# Mutating a minibinder against Leuconostoc prebacteriocin

The target is prebacteriocin from Leuconostoc.

Target sequence: MTSEQKVEQMLDDMSVAFSDSDIKASPELRDIIFNYAKELDSKRDYHLIASKLVKRFVMYYWETNKELPPAAIRLHNQVKPYATRYDGIAISTMLLPTWF

Starting minibinder: SREAKRQTKLAVRNFLFLQFVRTALAIEKIGRERGLSDEEIQELLAKLKAAFDETLSKALKAVNAFFGGDDDD

Structure prediction before any mutation:
């Protein structure tokens, strides 16, 4: 896939999460997805945005005592391959063991 | 076909979400240029978000009607 195809795929994945009923009931998660979608469309740097999104969802998971809805977990897993090795894989492995 | 229906719904959702994101960026840019406060811009974005939810709901219902409503989504 080209870089532009990856940006489009990530925006498509974010659109599905943004319209999910559990996400719609969570204003903070909606804002996280919304703000990173704006940054992704503006900057087109899918590695950067994937890394930020993964980190922010991990932070949200621990802040809310593990209340990350399935749609947010799916989005995290969809963008995780695009995250940088340092930011995405290592951090997710260390911080989210209960997602298994 | 069921597959054509699903792909149409996905395409509609993706297109509307992209238009929503780009409209939101434009509102922020123009609002700041016109001297709107952060609070005024956030109110406009909240209205845009509500409009997106309503528009997407209506568009997906129209796709269902066009394909005869064989599946619920």
């Amino acid at each position: 896939m080209t870089s532009e195809q990856k940006v489009e795929q990530m925006l498509d994945d974010m659109s599905v999460a943004f319209s999910d009923s559990d996400i719609k009931a969570s204003p903070e998660l909606r804002d996280i997805i919304f703000n990173y979608a704006k940054e992704l469309d503006s900057k087109r740097d899918y590695h950067l945005i994937a890394s930020k999104l993964v980190k922010r969802f991990v932070m949200y998971y621990w802040e809310t005592n593990k209340e990350l809805p399935p749609a947010a977990i799916r989005l995290h897993n969809q963008v995780k391959p695009y995250a940088t090795r340092y930011d995405g894989i290592a951090i997710s492995t260390m911080l989210l063991p209960t997602w298994f | 076909s069921r597959e054509a229906k699903r792909q149409t719904k996905l395409a509609v959702r993706n297109f509307l979400f992209l238009q929503f994101v780009r409209t939101a960026l434009a509102i922020e840019k123009i609002g700041r240029e016109r001297g709107l406060s952060d609070e005024e811009i956030q109110e406009l974005l909240a209205k845009l978000k509500a409009a997106f939810d309503e528009t997407l709901s209506k568009a997906l219902k129209a796709v269902n009607a066009f394909f005869g409503g064989d599946d619920d989504d």

None of these binders has been made or tested; all structures and binding outcomes are computed.

## 1. R22→Y and F52→L

On the binder's first helix, R22 forms a salt bridge with target D41 and lies near target R44. On the second, F52 rests against target F18. Compared with the starting design, the double mutant's predicted binding is far worse. It has no reliable placement on the target, and this design cannot separate the two mutations' effects.

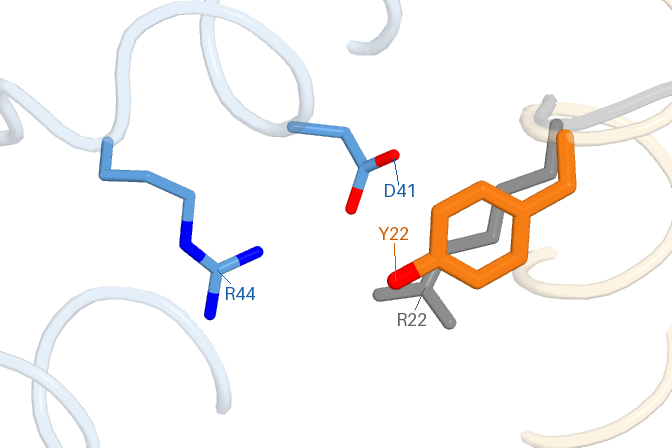
R22→Y near target D41 and R44, overlaid on the earlier pose, with the old side chain gray, the new one orange and target residues blue. Only one of the repeated predictions is pictured each time, with dashes for its possible hydrogen bonds; the discussion ignores those that don't recur across predictions.

## 2. F17→V

Binder F17, on the first helix, nestles among target M14, S15, F18 and A37. Predicted affinity declines steeply with valine, and the binding mode becomes uncertain. Valine is probably too short to fill this largely hydrophobic patch.

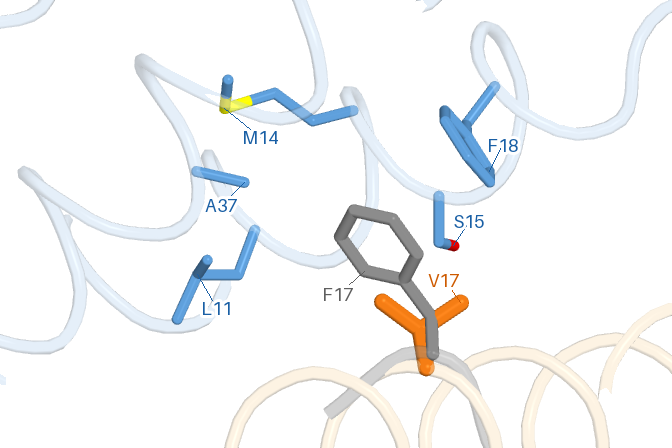
F17→V overlaid on the earlier pose, near target M14, S15, F18 and A37.

## 3. F17→Y

Tyrosine adds a hydroxyl to the ring that contacts those same target residues. With F17→Y, the binder is expected to bind far less avidly. No dependable pose emerges. An aromatic ring alone seems insufficient, perhaps because the hydroxyl lacks room or a hydrogen-bond partner.

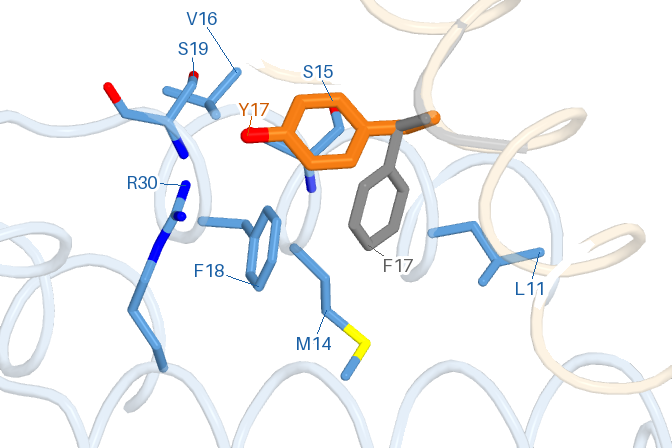
F17→Y overlaid on the earlier pose, near target M14, S15 and F18.

## 4. E28→W

Binder E28, further along the first helix, lies against target K38 and pairs with its charge. If it becomes tryptophan, the binder is predicted to bind much worse. The pose is uncertain, but a bulky neutral ring cannot supply that salt bridge.

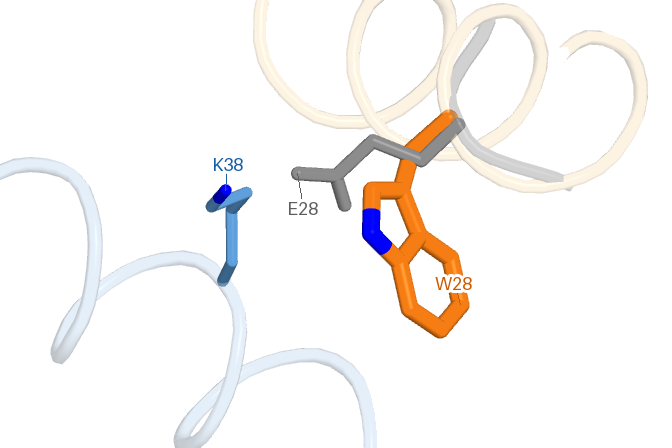
E28→W overlaid on the earlier pose, beside target K38.

## 5. N14→A

Binder N14, on the first helix, hydrogen-bonds to target D12 and S15. With alanine, the modelled binder holds the target more firmly, making this the best design so far. A14 still touches D12 but loses both hydrogen bonds. Those bonds may barely repay the cost of shedding water, and alanine also favors a helix.

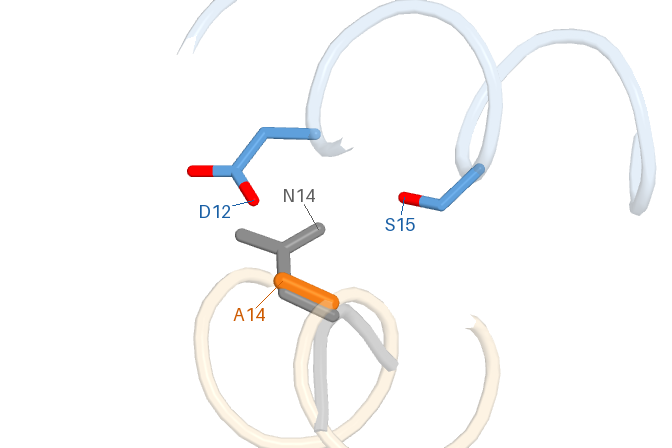
N14→A beside target D12 and S15.

## 6. V21→L and L25→R

On the binder's first helix, V21 contacts target A37 and K38, while L25 touches K38. Owing to the two mutations, the predicted complex strengthens, and both are carried forward with A14.

L21 now also reaches target F34. R25 lies against target K38 and S42 and forms a salt bridge with D41. Meanwhile, binder A14 leaves target D12, and binder E28 keeps only its charge pairing with K38. Fuller hydrophobic packing, the added salt bridge or both could explain the gain.

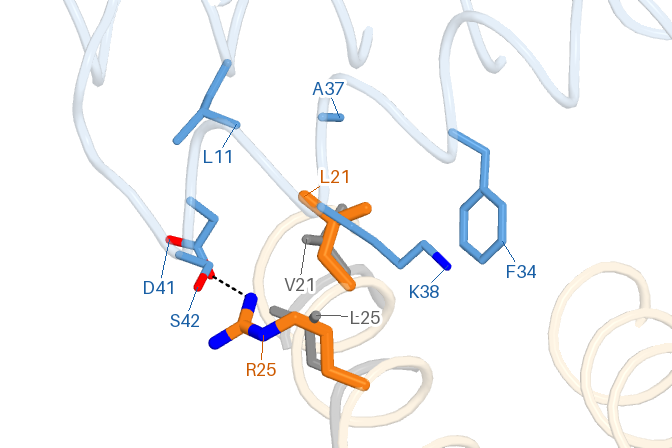
V21→L and L25→R near target F34, A37, K38, D41 and S42.

## 7. L18→A

In the best design so far, L18 on the binder's first helix touches target D41. The alanine variant's predicted binding is judged about equivalent, so leucine stays. A18 makes no lasting contact, binder R22 moves away from target D41 and R44, and binder E28 settles against K38 again. Leucine beside a carboxylate probably contributes little.

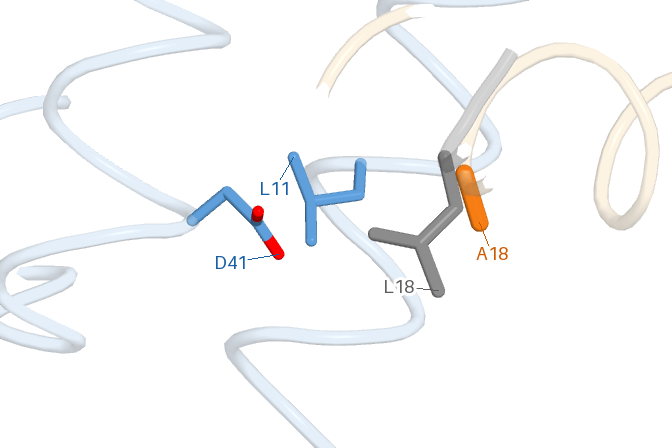
L18→A near target L11 and D41.

## 8. R13→Y

Binder R13, on the first helix, lies across target S15 and V16 and hydrogen-bonds to S19. With tyrosine, predicted affinity falls far below that of the best design so far. Y13 touches V16 and S19 but loses the S15 contact and the hydrogen bond. A rigid ring may fit this surface less well than a flexible chain.

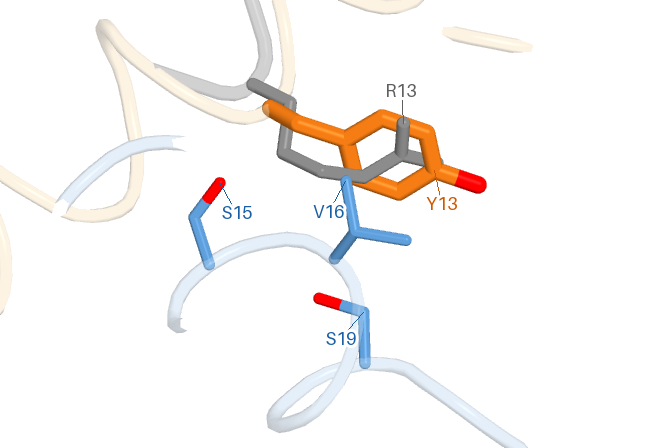
R13→Y beside target S15, V16 and S19.

## 9. R13→Q and F52→H

These mutations alter the binder's R13, which contacts target S15, V16 and S19, and its F52, which contacts target F18. With both, the binder is expected to bind about as before, and neither is kept. Q13 touches only S15, while H52 still meets F18. Unless the mutations offset each other, neither arginine's hydrogen bond nor phenylalanine at 52 seems essential.

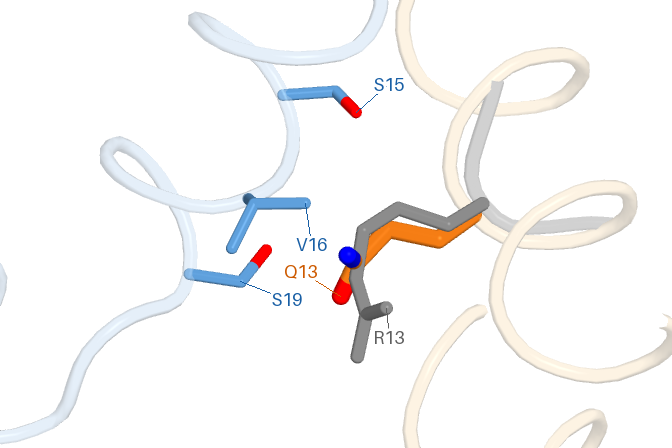
R13→Q beside target S15, V16 and S19.

## 10. E28→H

Binder E28 still forms its salt bridge with target K38. If histidine replaces it, the binder is predicted to bind far worse. No convincing pose is found. Histidine is polar and smaller than tryptophan, so the missing negative charge looks a likelier cause than bulk alone.

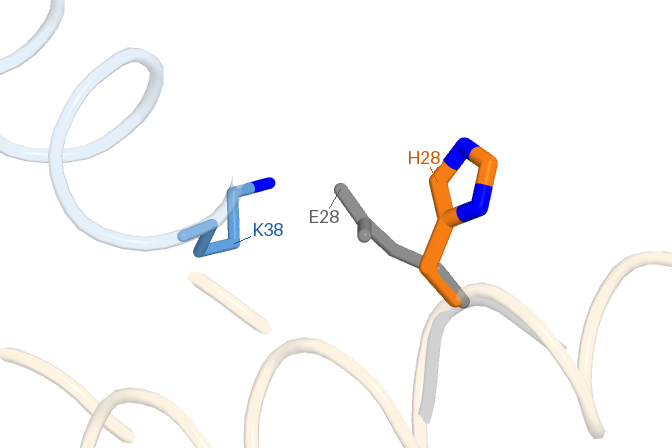
E28→H overlaid on the earlier pose, beside target K38.

## 11. R13→N and F17→I

Binder R13 reaches target S15, V16 and S19, and binder F17 sits among target M14, S15, F18 and A37. With both mutations, the modelled binder holds the target much less firmly and has no settled pose. Earlier results make the loss of F17 a plausible cause, though asparagine may contribute.

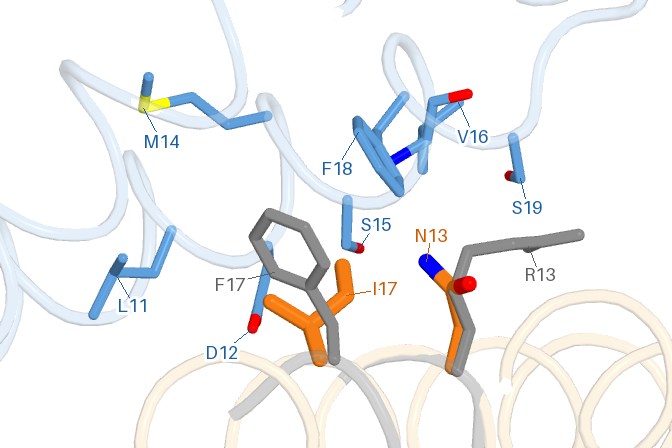
F17→I and R13→N overlaid on the earlier pose, near target M14, S15, V16, F18 and S19.

## 12. E28→F

Phenylalanine replaces the binder glutamate that pairs with target K38. Owing to E28→F, the predicted complex weakens sharply, leaving no trustworthy pose. Rings can interact favorably with lysine, but here they seem a poor substitute for a carboxylate.

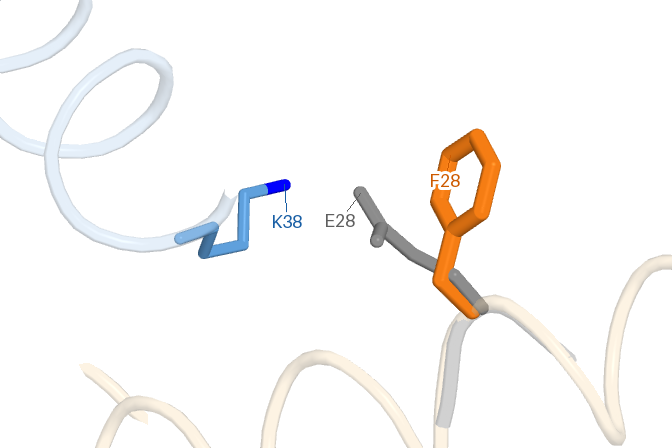
E28→F overlaid on the earlier pose, beside target K38.

## 13. F52→L

Binder F52, which rests on target F18, now changes alone. Against the best design so far, predicted binding is judged about the same, and F52 stays. L52 still touches F18, although binder F20 loses contact with target F18 and F34. This tolerance points toward R22→Y as the trouble in design 1, though that background differs.

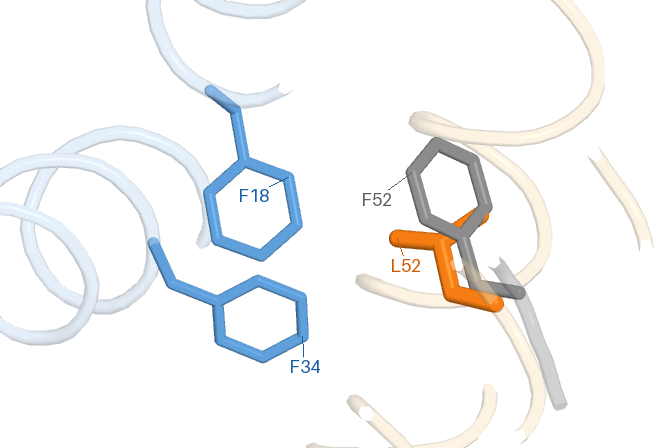
F52→L near target F18 and F34.

## 14. E28→W

Tryptophan again replaces the binder's partner for target K38, now with A14, L21 and R25 present. Predicted affinity shows a large decline, and the pose is unresolved. The gains elsewhere apparently cannot cover the lost charge pair.

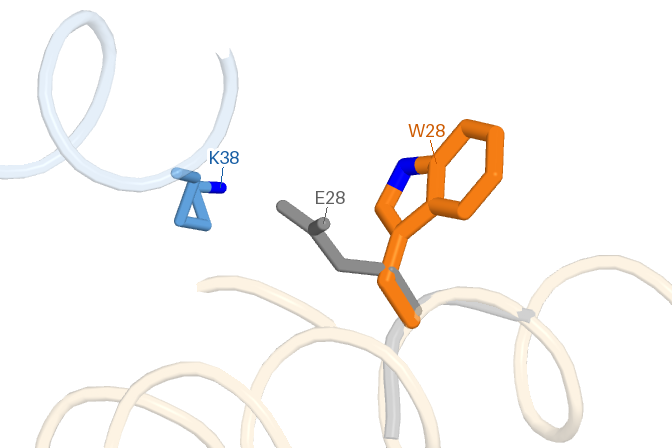
E28→W overlaid on the earlier pose, beside target K38.

## 15. F17→V and R22→M

Binder F17 occupies the patch around target M14 and F18, while binder R22 pairs with target D41 near R44. With these mutations, the binder is expected to bind far less avidly. Its placement is unreliable. F17→V alone has a similar effect in design 2, so this says little about methionine at 22.

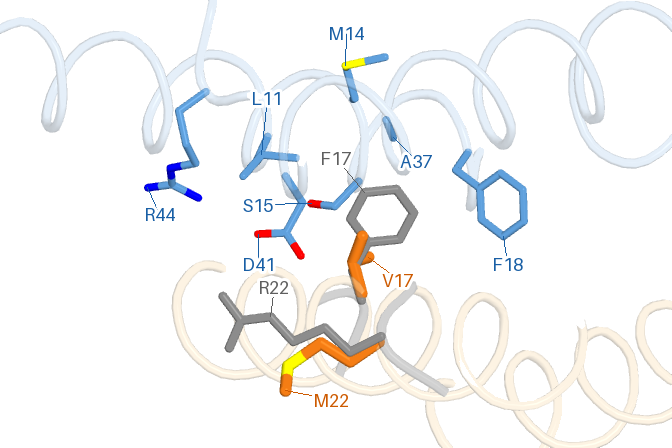
F17→V and R22→M overlaid on the earlier pose, near target M14, F18, D41 and R44.

## 16. F17→M and L21→I

Binder F17 and L21 share target A37, with F17 also touching M14, S15 and F18, and L21 touching F34 and K38. If both mutations are made, the binder is predicted to bind much worse. No clear binding mode survives. Both replacements are hydrophobic, so shape probably matters, but their effects cannot be separated.

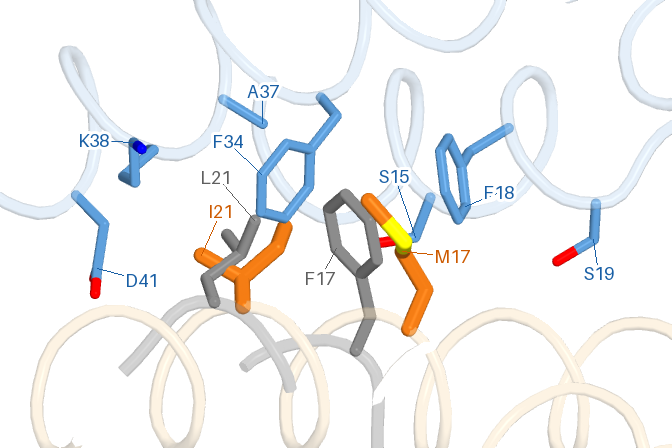
F17→M and L21→I near target S15, F18, F34, A37 and K38.

## 17. R13→E

This mutation reverses the charge of the binder residue touching target S15, V16 and S19. With glutamate, the modelled binder holds the target far less firmly. E13 keeps the S15 contact and a hydrogen bond to S19, so contacts alone explain little. Since the design with neutral glutamine holds up, repulsion from acidic target residues such as D12 is a possible cause.

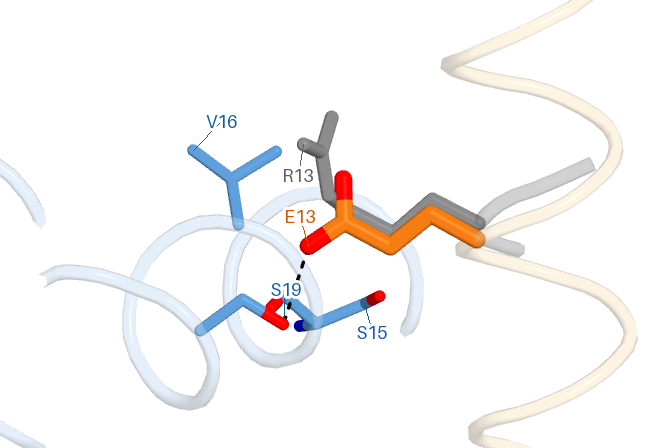
R13→E beside target S15, V16 and S19.

## 18. L18→R

Binder L18 touches only target D41. Owing to L18→R, the predicted complex strengthens, and this becomes the best design so far. R18 forms salt bridges with target E8 and D12, hydrogen-bonds to the backbone of E8 and lies against L11. Its length and charge probably let it use an acidic patch that leucine and alanine cannot.

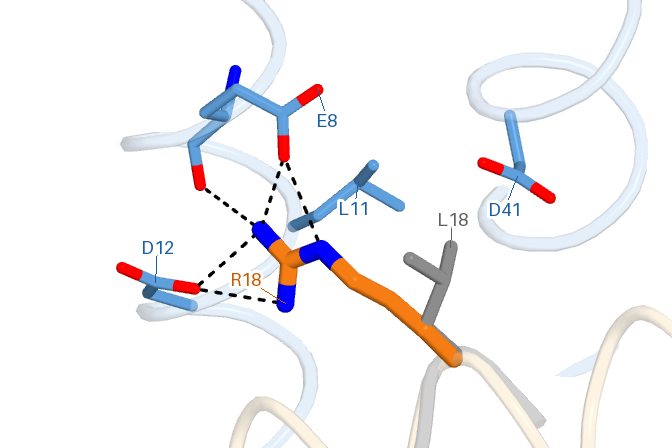
L18→R near target E8, L11, D12 and D41.

## 19. A11→S

Binder A11, on the first helix, has no persistent contact with the target. The serine variant's predicted binding is judged about equivalent, and alanine stays. S11 makes no lasting contact either, which likely explains the indifference.

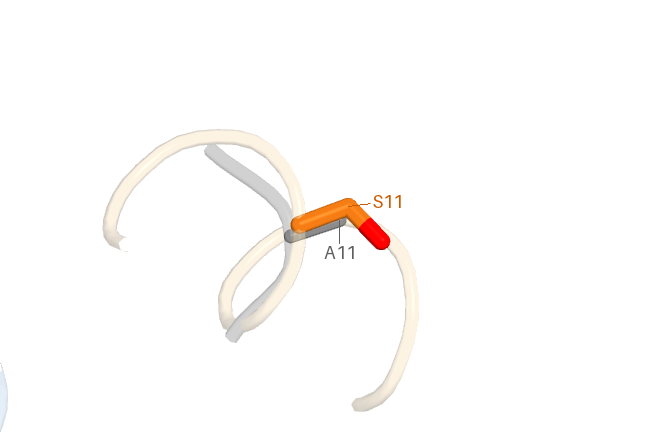
A11→S, with no target residue close enough to draw.

## What this target wants from a binder

The best design overall is design 18, which carries N14→A, L18→R, V21→L and L25→R. Its modelled interface is confident, and its predicted binding is far better than the starting design's.

Final sequence: SREAKRQTKLAVRAFLFRQFLRTARAIEKIGRERGLSDEEIQELLAKLKAAFDETLSKALKAVNAFFGGDDDD

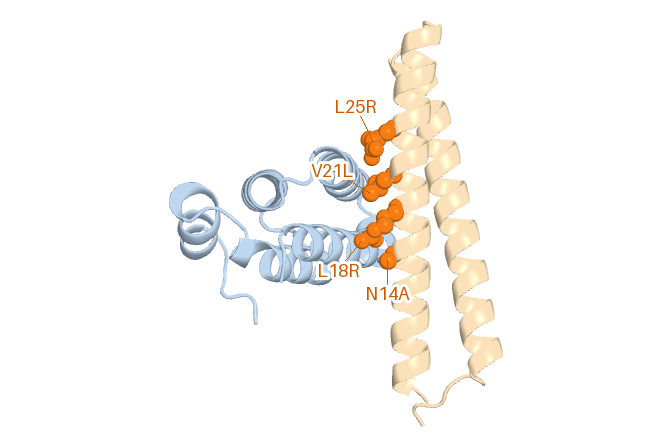
The final complex, with the target pale blue, the binder pale orange and side chains that differ from the start as orange spheres.

The predictions favor a hydrophobic center on the binder's first helix, with phenylalanine at 17 against target M14, S15, F18 and A37. Leucine at 21, introduced together with R25, extends this packing to target F34. Binder F20, A24 and L45 also contact F34, but their importance is untested.

Around that center, the predictions favor complementary charges: arginine at 18 for target E8 and D12, arginines at 22 and 25 for D41, and glutamate at 28 for K38. The evidence is clearest at 18 and 28, since 22 and 25 never change alone. Binder K49 and D53, also untested, pair with target D31 and R30.

Alanine is preferred to asparagine at binder position 14. Position 13 suits arginine and seems to tolerate glutamine, while 52 accepts leucine and probably histidine. The predictions argue against replacing F17, trading E28 for a neutral ring, or placing tyrosine or glutamate at 13.